The target is a PilZ domain-containing protein from Gammaproteobacteria.

Target sequence: MPPLENADKPVKTNRKIILSGKNGQAHALLVDLSAQHAGVISQRGAKEGTELELIFEIPAFKQFVTLALSAVVSHRHRAKEGVYLKFSFTRNTPEEQAALEDFLAYKHRLLEMGRQQAHPHESLE

Starting nanobody, numbered sequentially along the chain: QVQLVESGGALVQPGGSLRLSCAASGFSIRGAVLRWYRQAPGKEREWVAGMSSFGGSTSYEDSVKGRFTISRDDARNTVYLQMNSLKPEDTAVYYCNVIRVEEYWGQGTQVTVSS

Structure prediction before any mutation:
Amino acid sequence: MPPLENADKPVKTNRKIILSGKNGQAHALLVDLSAQHAGVISQRGAKEGTELELIFEIPAFKQFVTLALSAVVSHRHRAKEGVYLKFSFTRNTPEEQAALEDFLAYKHRLLEMGRQQAHPHESLE
Amino acid sequence: QVQLVESGGALVQPGGSLRLSCAASGFSIRGAVLRWYRQAPGKEREWVAGMSSFGGSTSYEDSVKGRFTISRDDARNTVYLQMNSLKPEDTAVYYCNVIRVEEYWGQGTQVTVSS
């Protein structure tokens, strides 16, 4: 079976995330997520190639789970509210990958439902 | 109220064993990332052991591999650190760290290994 086409498409999100490295931890905002990448708005920059642990909670398998994923900064640029950092995941266990995919499938389903029900004067939260 | 409370720290002889416990209240450790840290006098706090939220992946600092084991009991809402073959270098305050949406720390438990 081919993988779901939407599994590689990033979804927008607005979740707290912790960036953890040898020099400590920083709180940031997870703003997009796919099976292979995460986009983060941070007040602290990081050079491309920097490896950090990304720690965030998602609903997966009918419960909340916290993922702690190793990732490397693949791209960065200034954004209105800080620095946008794009991370590429480097090592996921099969269980972590399955949780990401379960969450992404759920988010894509919500986006599809929202497109079917949206009105010009309503906002999605 | 949210709390993490470590216990089990003691004075032991080299080669001895201890089991540290970290009891969580006010939230569930199910689905959380679990870690132990330690801090010796005059040194920076260092990571010792970790366990993923799924419990299938554990990791250890090199100097404790094969001697220390992190475990969890979700039903008792408790994290453990089994410490075997203790050495004077293991003397430190040990801290429990649990991460869900927020990061939680205990106040620490003292382990002293006296030669």

All structures and binding outcomes here are computed predictions, and none has been checked by experiment.

## Mutant 1: S52K

The binder's S52, in CDR2, has no consistent contact with the target. With S52K, binding is predicted to be favoured, and this becomes the baseline. The lysine forms a salt bridge with target E96 and hydrogen-bonds to the backbone of A68. Reaching that acidic patch probably outweighs the loss of binder E103's hydrogen bond to target Q25.

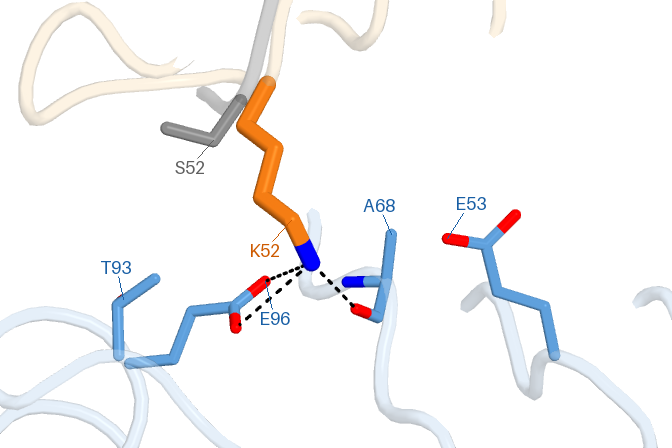
S52K, with the old side chain in gray, the new one in orange, and target E53, A68, T93 and E96 in blue. These views use one predicted model apiece and draw its polar contacts as dashes; the description keeps to bonds found in a majority of the models.

## Mutant 2: G31K+G55Q

In CDR1, G31 hydrogen-bonds backbone to backbone with target T66, while G55 in CDR2 only grazes target E95. The double mutant shows reduced predicted binding. No reliable bound structure emerges, so neither change can be singled out.

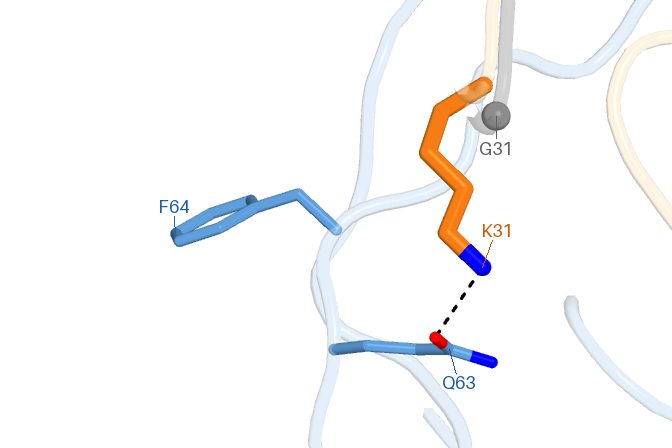
G31K near target Q63 and F64.

## Mutant 3: R100K

R100, in CDR3, forms a salt bridge with target E57. Given R100K, the mutant is expected to bind about as well as the baseline, which keeps its arginine. The lysine only brushes target E57 and T66, so a positive charge nearby may be enough.

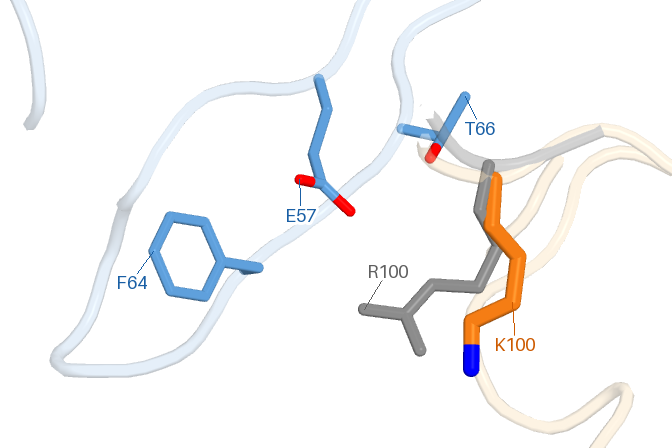
R100K beside target E57, F64 and T66.

## Mutant 4: R100L

Leucine now replaces the arginine that pairs with target E57. The binder bearing R100L is predicted to engage less tightly than the baseline, and it cannot be placed on the target with confidence. Since lysine is tolerated, the missing charge is the likely cause.

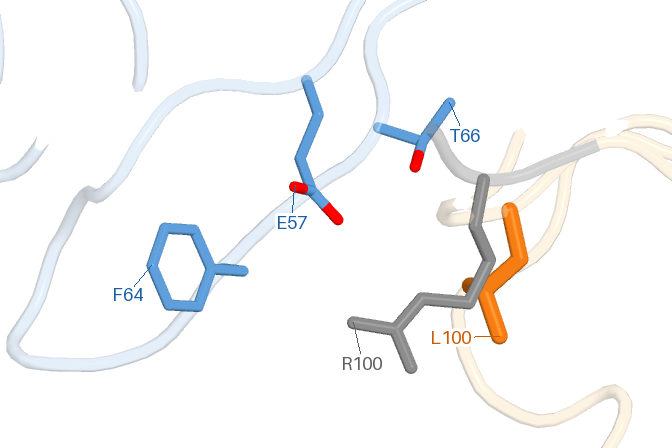
R100L beside target E57, F64 and T66.

## Mutant 5: S53G

The binder's S53, in CDR2, rests against target T66 and hydrogen-bonds to its backbone. For S53G, the predicted result is a large gain in binding, making it the new baseline. Glycine hardly contacts T66, but binder F54 trades target E96 for F61, and binder V101 reaches target K16. Removing the side chain may let the loop settle better, which would be worth more than the hydrogen bond.

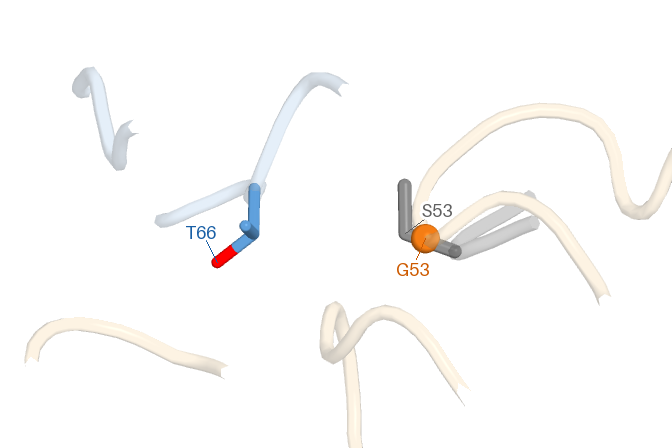
S53G next to target T66.

## Mutant 6: G55V

G55 sits at the edge of target E95. Modelled binding is sharply diminished by G55V. Valine does lie against E95, but the binder loses G31's backbone bond to T66, V101's contact with K16, and a salt bridge that K52 makes with target E53 in the baseline. A branched side chain probably distorts the loop or shifts the whole binder.

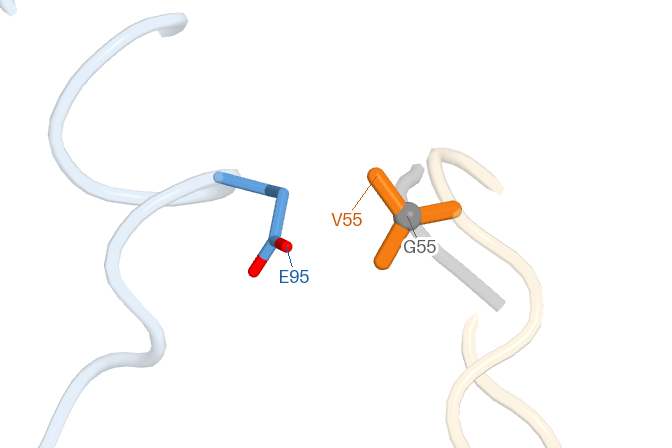
G55V next to target E95.

## Mutant 7: E102S

E102, in CDR3, forms a salt bridge with target K16. Under E102S, the interaction is predicted to be disfavoured. Serine finds no lasting partner, and neighbouring V101 also leaves K16, suggesting that the charge pair holds this part of the loop in place.

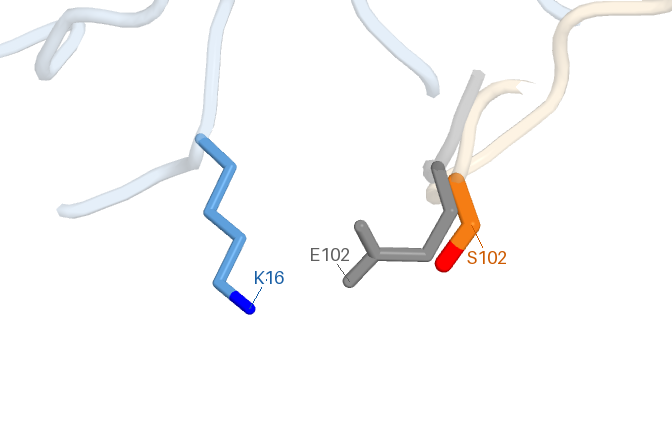
E102S beside target K16.

## Mutant 8: G55F

Phenylalanine replaces the glycine that skims target E95. This mutant shows greatly reduced predicted binding. The ring contacts target F61, E95, E96 and A99, but binder F54 loses E95 and A99, and K52 loses its bridge to target E53. As with valine, the added contact seems to cost the neighbouring residues their positions.

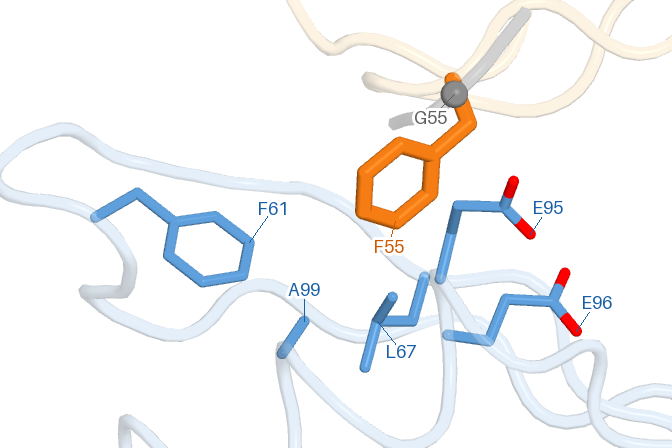
G55F among target F61, L67, E95, E96 and A99.

## Mutant 9: E103D

E103, in CDR3, leans on target I18. Given E103D, the mutant is expected to roughly equal the baseline, and the change is not kept. Aspartate preserves both the charge and the I18 contact, so the exact length appears to matter little.

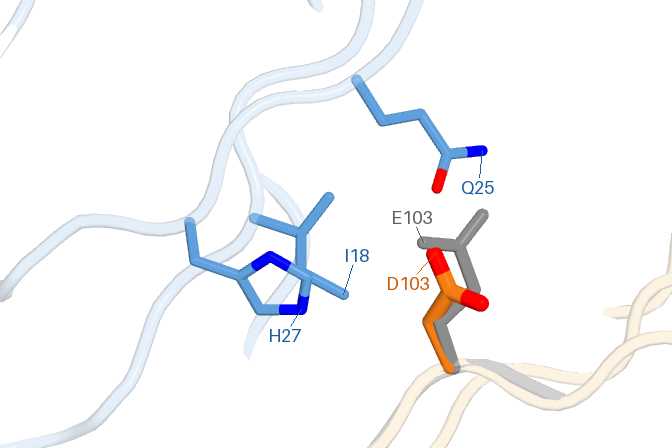
E103D near target I18, Q25 and H27.

## Mutant 10: G53L+V101R

The binder's G53 lightly touches target T66, and V101 in CDR3 sits against target K16 and E57. With both changes, the binder is predicted to engage less tightly than the baseline. Leucine reaches target V65, E95 and E96 while binder F54 loses A99, and the arginine puts a positive charge close to K16. Crowding, repulsion or both could be responsible.

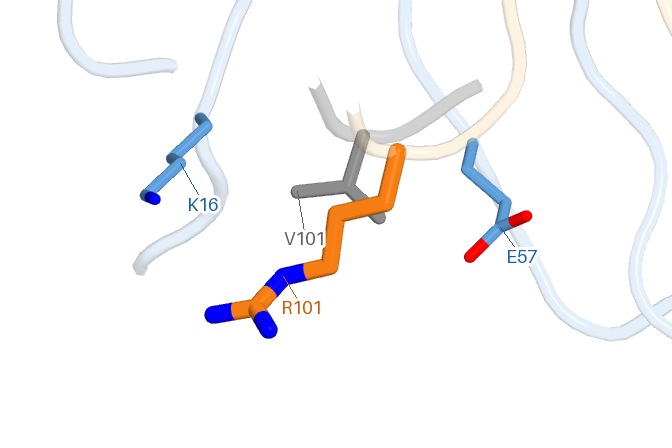
V101R beside target K16 and E57.

## Mutant 11: R35Q

R35, in CDR1, forms a salt bridge with target E53 and a hydrogen bond with S20. For R35Q, the computed result is a large loss of binding. Glutamine makes only a faint contact with target Q25, and binder K52 also lets go of E53. The arginine probably anchors a charge network around that glutamate.

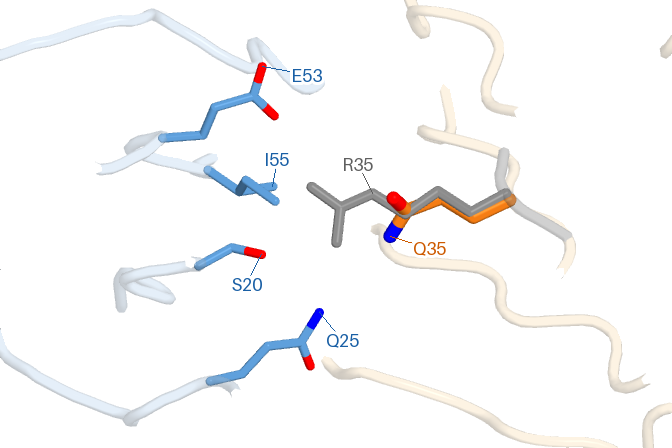
R35Q near target S20, Q25, E53 and I55.

## Mutant 12: G55V+E103N

In the baseline, G55 grazes target E95 and E103 contacts target I18. Predicted binding is greatly diminished by this pair of changes. Asparagine keeps I18 and adds a hydrogen bond to target Q25, while valine meets E95 and K52 again loses target E53. G55V alone is similarly costly, so E103N offers no evident rescue.

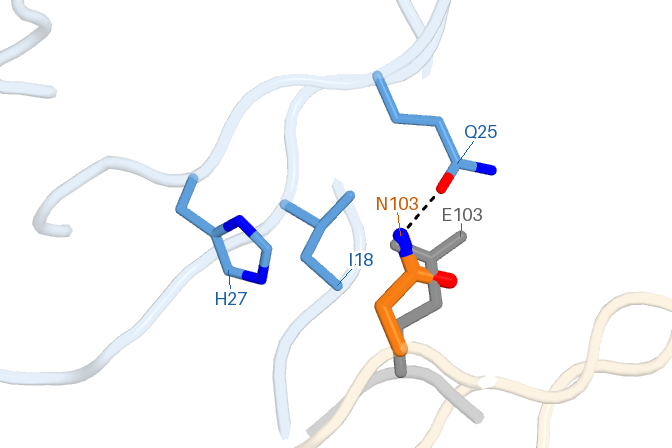
E103N near target I18, Q25 and H27.

## Mutant 13: R35S

Serine replaces the arginine that holds target S20 and E53. Under R35S, binding is predicted to be disfavoured. Serine makes no stable contact, K52 loses target E53, and E103 slips off target I18. Both neutral replacements point to a need for the long, charged side chain, although the contacts don't explain why serine costs less than glutamine.

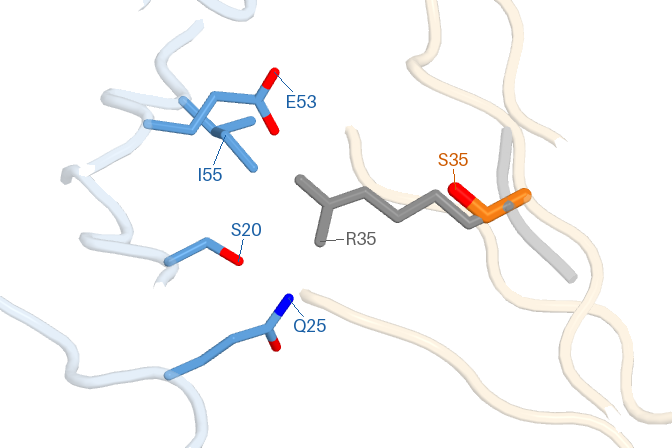
R35S near target S20, Q25, E53 and I55.

## Mutant 14: F54R+R100S

F54, in CDR2, nestles against target F61, V65, E95 and A99, while R100 pairs with target E57. The double mutant shows far weaker predicted binding, with no dependable docked arrangement. Losing the charge at 100 is a plausible contributor, given R100L, but the effect of F54R cannot be separated out.

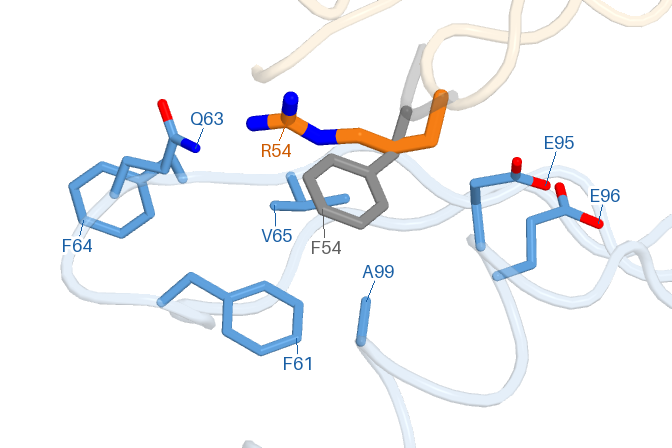
F54R among target F61, Q63, F64, V65, E95, E96 and A99.

## Mutant 15: F54V+V101A

F54 covers target F61, V65, E95 and A99, and V101 touches target K16 and E57. Given F54V+V101A, the mutant is expected to surpass the baseline, and both changes carry forward. V54 lies against target E95 and E96, A101 keeps E57, and binder E103 gains contact and a hydrogen bond with target H27. Smaller side chains may let the loops seat better, but neither change is tested alone.

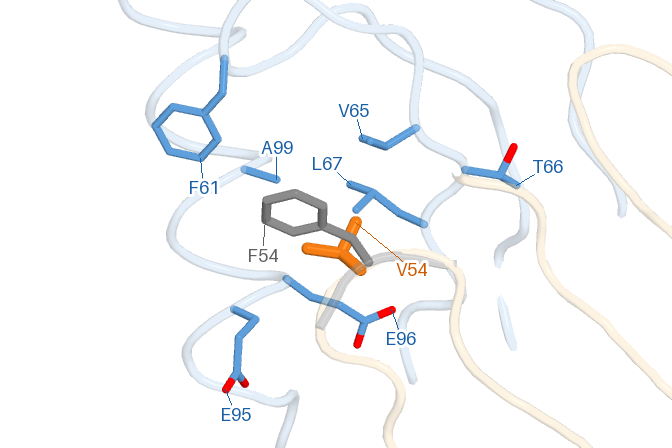
F54V among target F61, V65, T66, L67, E95, E96 and A99.

## Mutant 16: R35S+K52E

R35 holds target S20 and E53. K52 forms salt bridges with target E53 and E96, touches T93 and hydrogen-bonds to the A68 backbone. The binder bearing both changes is predicted to engage far less tightly than the baseline, and its placement becomes uncertain. R35S already hurts in an earlier baseline, and a glutamate facing acidic residues probably adds repulsion.

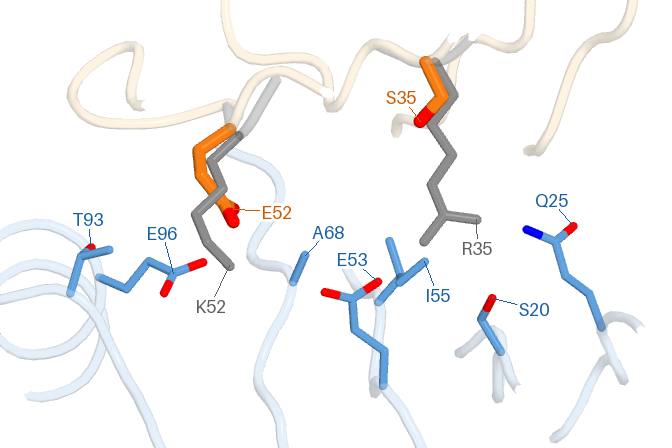
R35S+K52E near target S20, Q25, E53, I55, A68, T93 and E96.

## The best design and what the target wants

The best design is mutant 15, carrying S52K+S53G+F54V+V101A. It has a confidently modelled interface and is predicted to bind far better than the starting nanobody.

Final sequence: QVQLVESGGALVQPGGSLRLSCAASGFSIRGAVLRWYRQAPGKEREWVAGMKGVGGSTSYEDSVKGRFTISRDDARNTVYLQMNSLKPEDTAVYYCNVIRAEEYWGQGTQVTVSS

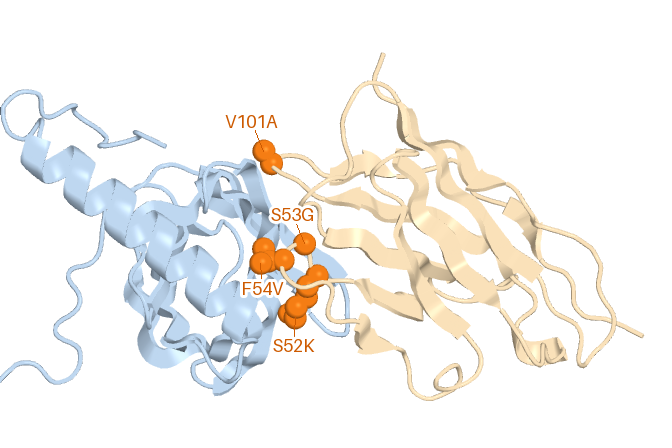
The final complex, with the target in pale blue, the binder in pale orange and the side chains that differ from the start as orange spheres.

The predictions favour matching charges across the target's strands and the neighbouring helix. On the binder, that means arginine at 35 for target E53, lysine at 52 for E53 and E96, arginine or lysine at 100 near E57, and glutamate at 102 for K16. Position 103, beside target I18, accepts either acidic residue.

Around those pairs, the models favour compact side chains: glycine at 53 and 55, and the combination of valine at 54 with alanine at 101. In the final model, binder G31 keeps its backbone bond to target T66, V33 and I99 cover target I55, and framework Y37 hydrogen-bonds to target Q25.

The predictions argue against neutral replacements at 35, 100 or 102, and against bulk at 55 even when it adds contact. Leucine at 53, arginine at 101 and glutamate at 52 also look unpromising, though each is seen only alongside another change.